User: Which surface of the target does this nanobody cover? The target is the cyanobacterial divalent-cation tolerance protein CutA: MTNFGVVYVTASSQAEAEMIADALVRDGLAACVSLFPIQSVYIWQQEICRESEWQLLVKTRQEQYPAIEAKVKILHSYTTPEIIFLPIVTGCPTYLEWMHTQTASSQP
The starting nanobody is: EVQLQASGGGLVQPGGSLRLSCAASGILVSLLTMSWYRQAPGKQREVVATIAKNGYIYYQDSVEGRFTISRDMAKNTVYLQMNSLKPEDTAVYFCNAAGGEIKIGNYWGQGTQVTVSS

The predicted pose of the binder on its target:
Amino acid sequence: MTNFGVVYVTASSQAEAEMIADALVRDGLAACVSLFPIQSVYIWQQEICRESEWQLLVKTRQEQYPAIEAKVKILHSYTTPEIIFLPIVTGCPTYLEWMHTQTASSQP
Amino acid sequence: EVQLQASGGGLVQPGGSLRLSCAASGILVSLLTMSWYRQAPGKQREVVATIAKNGYIYYQDSVEGRFTISRDMAKNTVYLQMNSLKPEDTAVYFCNAAGGEIKIGNYWGQGTQVTVSS
């Protein structure tokens, strides 16, 4: 188990996804944010809803999660946005080292 | 019913200015993420400027310092002030509103043409 992970965040539009991604990277909270369009299927008022959304994969360290959650909640248009941390069990050492370097500016 | 009415495009010389307006009905511009996109001929639509529900603002690098997104709550309208226009800014501009509490919405206005040419 490493201290790195990926935060999953779903955004309502490309514009929202890019804004959130840019903010997280500029603040040193994320090493990289991958963005891609998705289709979401869910039930609302007993009907199946199908929506086009955007998925963010926020590559970061676990200790950054509370700050990432706070930042995303402030920027997000959803009242209850998807924000979940998936830990990285193992990864390429040079890539994990890069993730640390890119988020080190947020260290004491 | 949600409607976004975009206007203010036109022909302008390099270095000139234009102000785009996006008047909204059926939603409040303060409750969703509001943004401007543009699409040049033969290119994919790209994000230009965004204003979050809480007022945070994001710009594409190529327009930062030249374009300003703002909103007027009394008129329920979002603006894009475009200064120091360049030929590269020539495109159809679209306003967008997205988000929601339970039902997710993503709404588009009609495009307005901006042409920067001498």

Model: It covers a helical face, including Ala15, Glu16, Met19 and Leu75, along with loop residues Ser12 and Tyr78 and strand residues Tyr42 and Trp44. The nanobody's framework, CDR1 and CDR2 meet the helices, while CDR3 reaches the loops and strands. Numbering runs sequentially along each chain, without an antibody scheme. All structures and binding changes here come from a computer model's assessment of each mutant, and none is measured.

User: What does Ala98Ser do in the nanobody's CDR3?

Model: Predicted affinity rises. Alanine only rests against the target's Ser12, whereas serine keeps that contact and hydrogen-bonds to Ser12 and Ser13. A small hydroxyl seems well matched to this polar loop. This mutant becomes the parent, the design that further substitutions are made on and compared with.

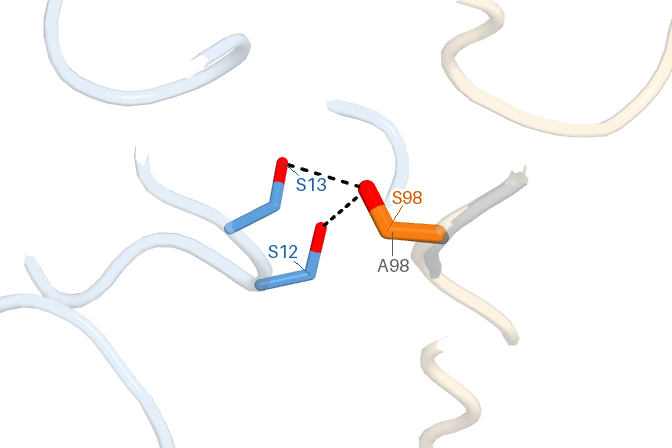
Ala98Ser beside Ser12 and Ser13, with the old side chain gray, the new one orange and target residues blue. In every panel, a dashed line is a polar contact in that particular model; the discussion ignores those that don't recur across predictions.

User: And Ser98Gly at the same position?

Model: Predicted affinity falls sharply. Glycine only grazes the target's Ser12 and Ser77. The serine's hydrogen bonds disappear, as does the one from the neighboring Gly99 backbone to Ser12, suggesting that residue 98 also steadies this part of CDR3.

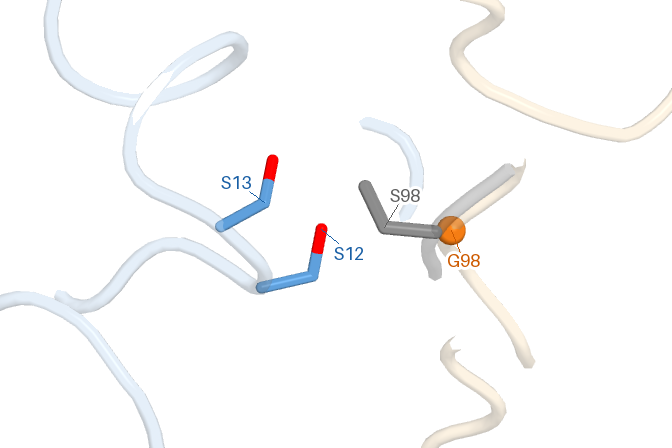
Ser98Gly near the target's Ser12 and Ser13.

User: What about Ser98Phe?

Model: This also brings a large fall in predicted affinity. The ring touches the target's Ser12, Ser77 and Tyr78 but cannot replace the hydroxyl's bonds. Although the nanobody's Tyr58 gains a hydrogen bond to Glu18, its Thr33 loses Glu16 and its Thr50 loses Ala15, as if the bulk shifts the binder.

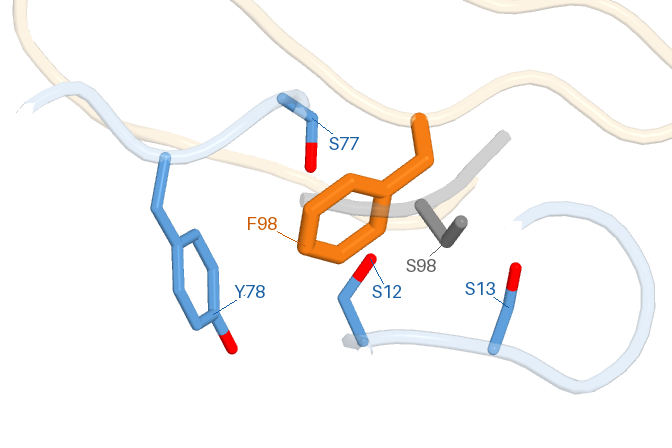
Ser98Phe with the target's Ser12, Ser13, Ser77 and Tyr78.

User: How does Ala52Val in CDR2 fare?

Model: Predicted affinity drops steeply. Alanine lies against the target's Met19, and with valine the model finds no reliable binding arrangement. A branched side chain may be too large here.

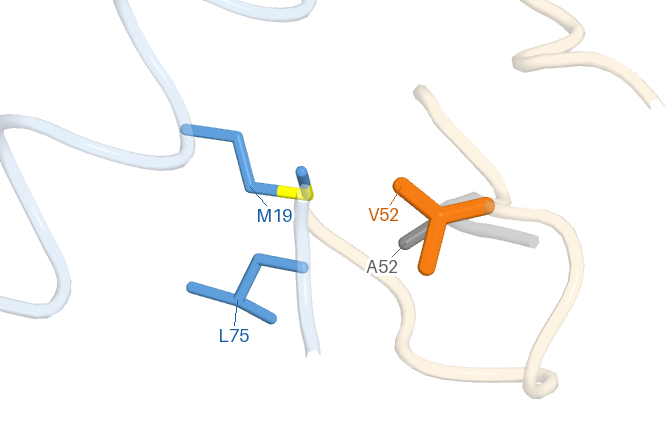
Ala52Val beside the target's Met19 and Leu75.

User: What happens with Ile104Arg in CDR3?

Model: Predicted affinity stays about level. Arginine retains isoleucine's contact with the target's Tyr78, adds Tyr42 and forms a salt bridge with Glu53. The cost of taking charged groups out of water may cancel the gain. The parent keeps isoleucine.

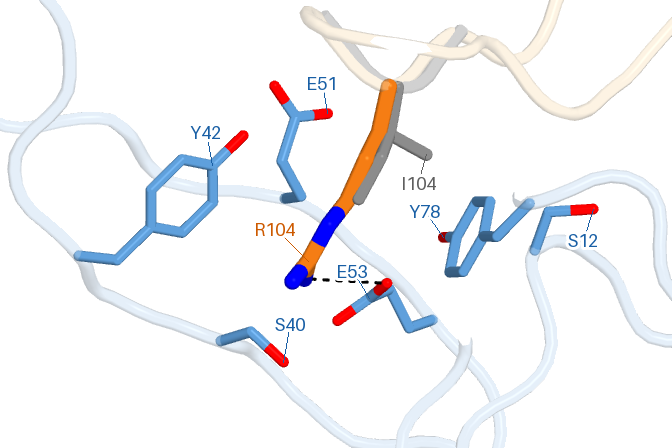
Ile104Arg among target residues including Tyr42, Glu53 and Tyr78.

User: And Gly100Pro, in the same loop?

Model: Predicted affinity falls a long way. Glycine only skims the target's Ser77, Tyr78 and Thr79. Proline makes a backbone hydrogen bond with Thr79, and the nanobody's Ile102 and Lys103 gain contacts with Tyr78 and Cys49. However, its Asn54 loses the bond to Ile74's backbone, and Thr33 and Ser98 fit less closely against Glu16 and Ser12. The rigid ring probably reshapes CDR3 at their expense.

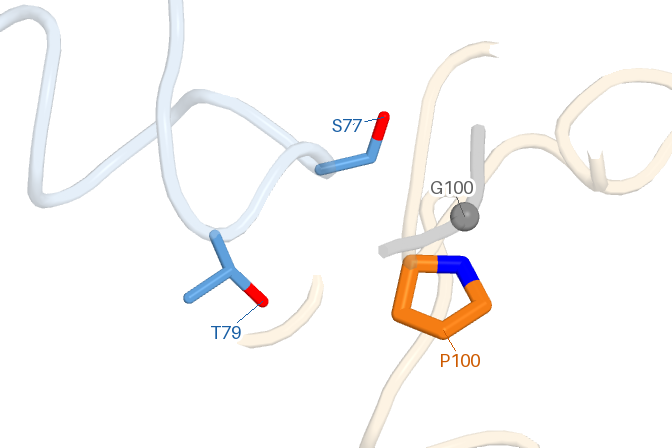
Gly100Pro near the target's Ser77 and Thr79.

User: What does Tyr58Trp do in CDR2?

Model: There is little change in predicted affinity, so tyrosine stays. Tryptophan still covers the target's Met19 and Asp22, though it gives up Glu18, and the nanobody's Thr50 loses Ala15. Either aromatic ring appears to serve.

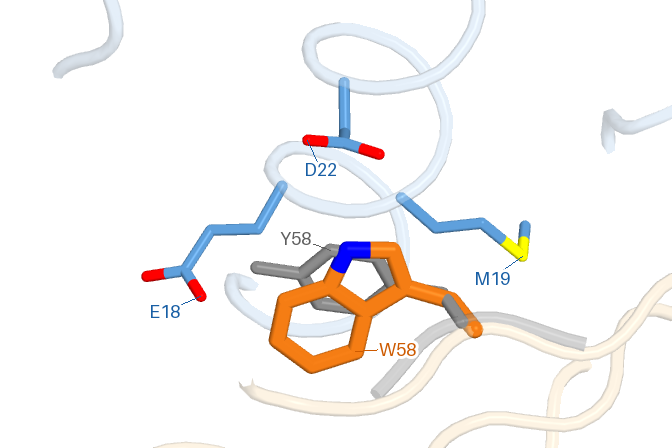
Tyr58Trp against the target's Glu18, Met19 and Asp22.

User: How about Gly99Leu in CDR3?

Model: Predicted affinity plunges. Glycine's backbone hydrogen-bonds to the target's Ser12, while the leucine mutant cannot be placed with confidence. Space may be tight, or the loop may need a bend that glycine adopts most easily.

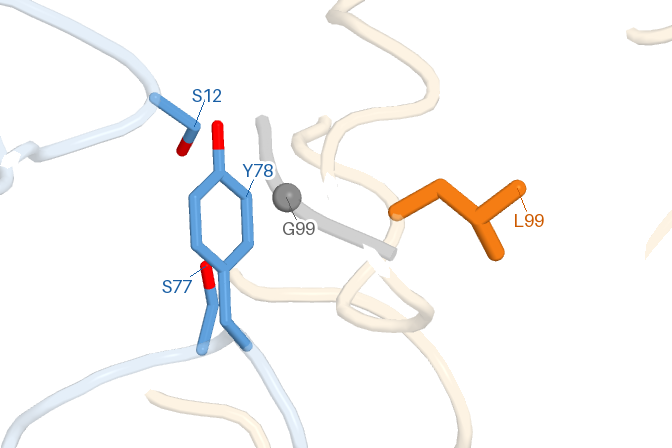
Gly99Leu with the target's Ser12, Ser77 and Tyr78.

User: And Leu31Gly in CDR1?

Model: Predicted affinity is essentially unchanged. Leucine merely brushes the target's Ser77, and glycine makes no lasting contact, while the nanobody's Lys53 now meets Ser77. Leucine seems to contribute little, but remains in the parent.

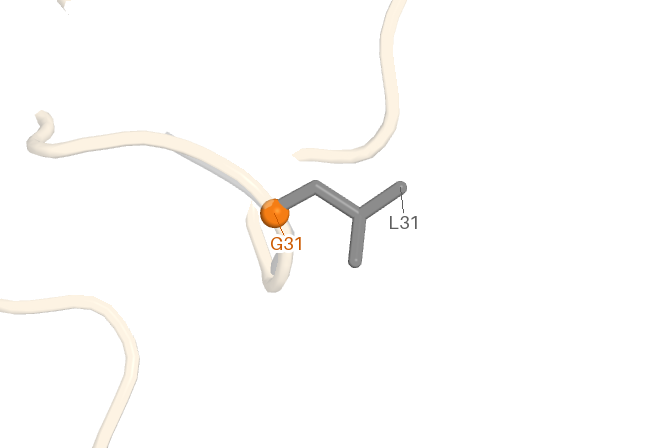
Leu31Gly, with no target residue close enough to be drawn.

User: What comes of Ile102Val in CDR3?

Model: Predicted affinity holds steady. Both side chains lean on the target's Trp44, so the extra carbon looks dispensable. The nanobody's Glu101 gains a hydrogen bond to Thr79 without evident benefit, and the substitution is not kept.

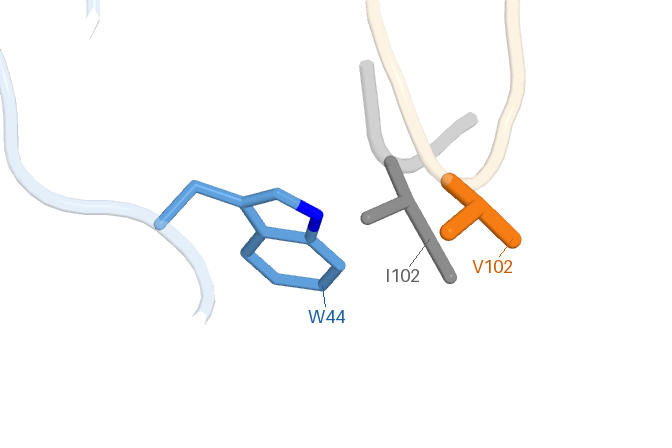
Ile102Val beside the target's Trp44.

User: What about Ser35Gly in CDR1?

Model: The fall in predicted affinity is large, and the mutant has no dependable docked structure. Serine has only a glancing contact with the target's Ala15, which does not explain the loss. Glycine might loosen the nanobody's own structure.

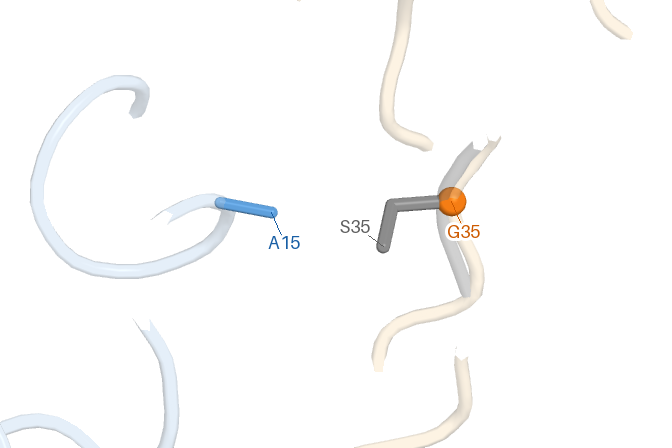
Ser35Gly near the target's Ala15, with the mutant laid onto the parent's pose.

User: How does Tyr58Ser compare with the parent?

Model: Predicted affinity falls heavily. Of tyrosine's partners on the target, serine keeps Met19 but loses Glu18 and Asp22. New contacts from the nanobody's Ala52 to Leu75 and its Ser98 backbone to Ser77 do not compensate. Since tryptophan is tolerated, broad coverage of the helix probably matters.

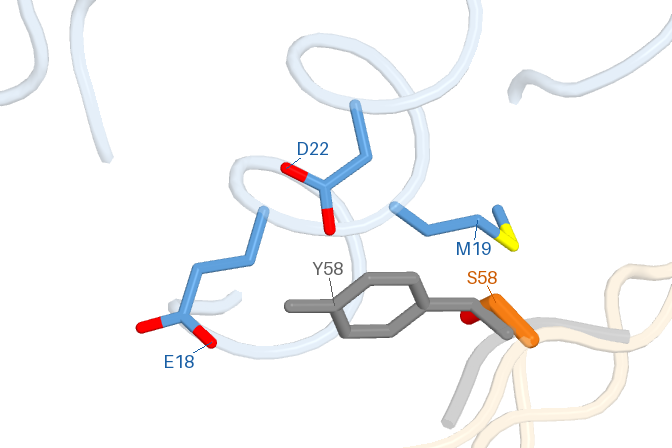
Tyr58Ser with the target's Glu18, Met19 and Asp22.

User: And Tyr56Asn, nearby in CDR2?

Model: Predicted affinity is much lower. In the parent, tyrosine spans the target's Met19, Ala23 and Leu75, whereas asparagine reaches only Leu75. A short polar group seems a poor cover for this hydrophobic patch.

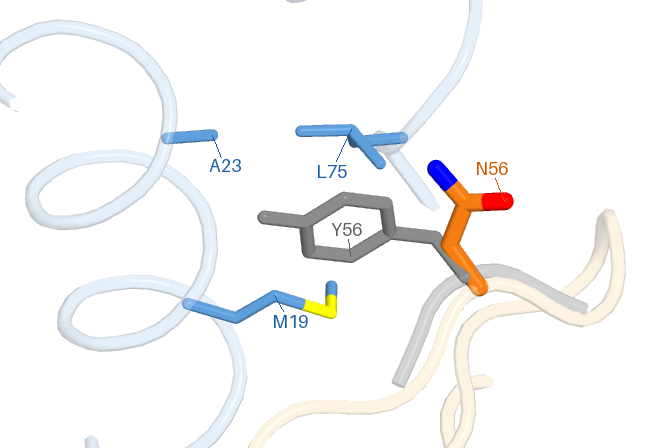
Tyr56Asn facing the target's Met19, Ala23 and Leu75.

User: What does Thr50Asn do, also in CDR2?

Model: It sends predicted affinity far down, leaving the binding mode uncertain. Threonine sits against the target's Ala15 and Met19, nonpolar neighbors that likely suit its methyl group better than an amide.

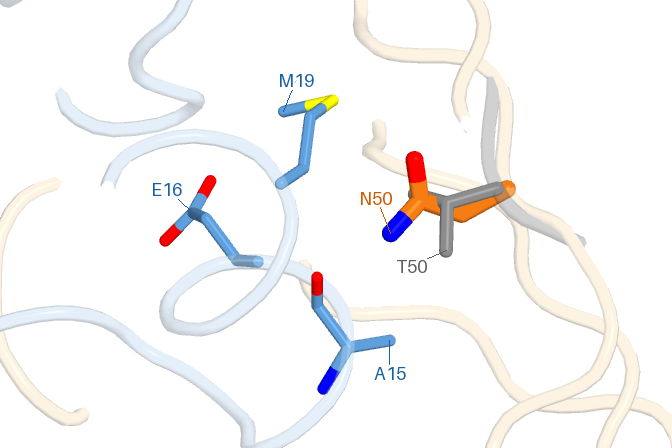
Thr50Asn near the target's Ala15, Glu16 and Met19, with the mutant laid onto the parent's pose.

User: What about Gly99Ser?

Model: Predicted affinity falls sharply, and no trustworthy complex emerges to show whether the backbone bond to the target's Ser12 survives. Small, polar serine fares like leucine, which points to a need for glycine itself.

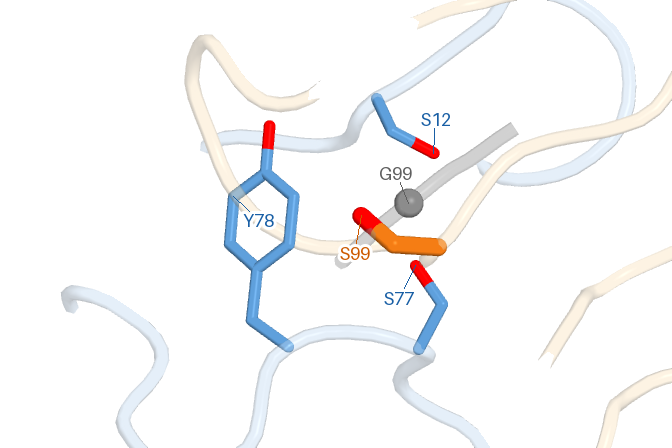
Gly99Ser near the target's Ser12, Ser77 and Tyr78, with the mutant laid onto the parent's pose.

User: And Ser98Val?

Model: Predicted affinity falls, though less than with glycine or phenylalanine. Valine touches the target's Ser12 but lacks the hydroxyl that bonds to Ser12 and Ser13. As with phenylalanine, the nanobody's Thr33 and Thr50 lose Glu16 and Ala15 while Tyr58 bonds to Glu18, so even modest bulk may displace the binder.

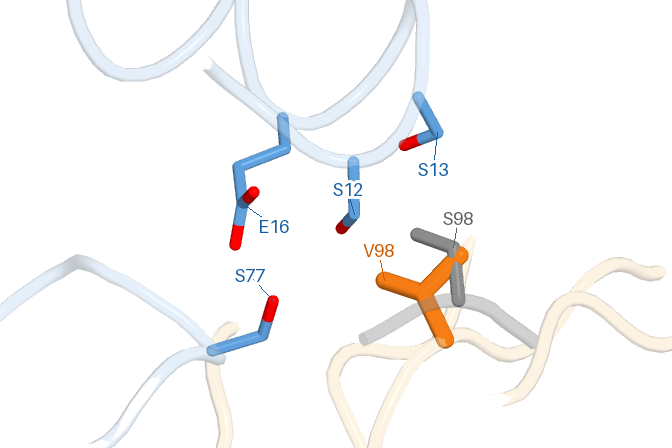
Ser98Val with the target's Ser12, Ser13, Glu16 and Ser77.

User: How does Tyr56Ser fare?

Model: Predicted affinity drops greatly. The ring covering the target's Met19, Ala23 and Leu75 is gone, and the model cannot settle on a placement. Together with the asparagine mutant, this suggests the patch needs a large hydrophobic surface.

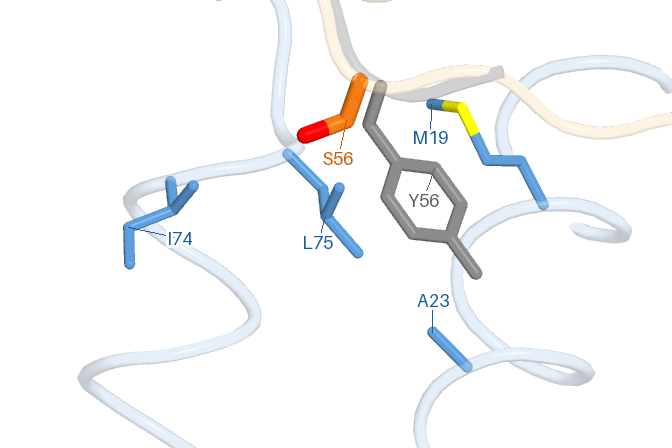
Tyr56Ser near the target's Met19, Ala23, Ile74 and Leu75.

User: What happens with Ile102Glu?

Model: Predicted affinity rises. Glutamate rests against the target's Trp44 as isoleucine does, and adds a hydrogen bond, presumably to the indole NH. Since valine makes no real difference, that polar partnership is the likely benefit. This substitution is kept.

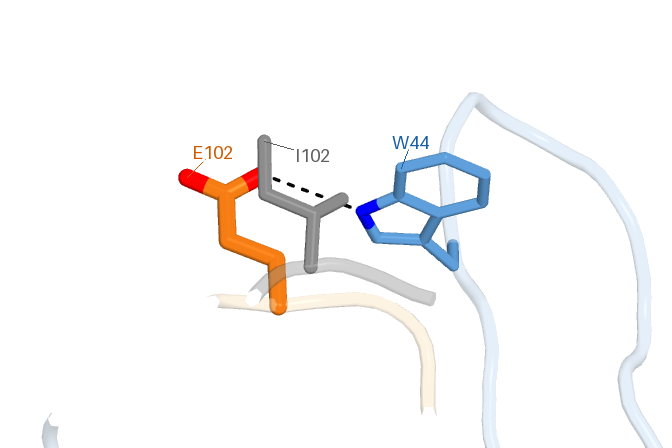
Ile102Glu beside the target's Trp44.

User: Which design comes out best overall?

Model: Ala98Ser/Ile102Glu, with higher predicted affinity than the starting nanobody and a confidently modelled interface. Its sequence is: EVQLQASGGGLVQPGGSLRLSCAASGILVSLLTMSWYRQAPGKQREVVATIAKNGYIYYQDSVEGRFTISRDMAKNTVYLQMNSLKPEDTAVYFCNASGGEEKIGNYWGQGTQVTVSS

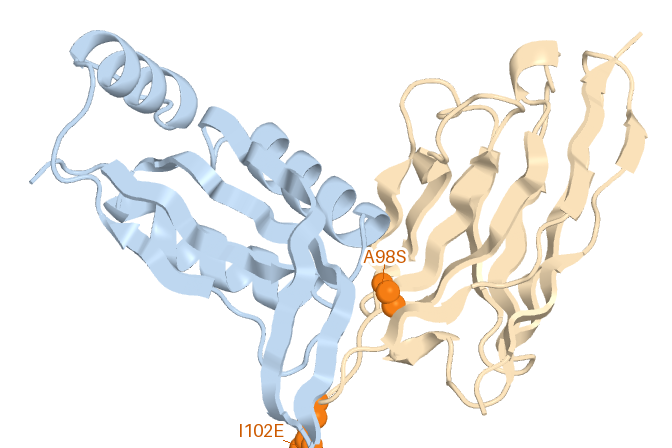
The final complex, with the target pale blue, the nanobody pale orange and the side chains at 98 and 102 as orange spheres.

User: So what does this target want from a binder?

Model: On the helical face around the target's Met19, the predictions favor large rings beside compact residues: the nanobody's Tyr56 and a tyrosine or tryptophan at 58, with Ala52 and Thr50 close in. Its Thr33, Tyr37, Val47 and Asn54 also contact the helices, but are untested.

In CDR3, they favor serine at 98 to bond with the target's Ser12 and Ser13, glycines at 99 and 100, and glutamate at 102 to both touch and hydrogen-bond with Trp44. Nanobody positions 31 and 104 each tolerate the one replacement tried.

They disfavor short polar residues at the nanobody's 56 and 58, valine at 52, asparagine at 50, glycine at 35 or 98, nonpolar bulk at 98, a side chain at 99 and proline at 100. Both predicted gains add a hydrogen bond while preserving the contact that residue already makes.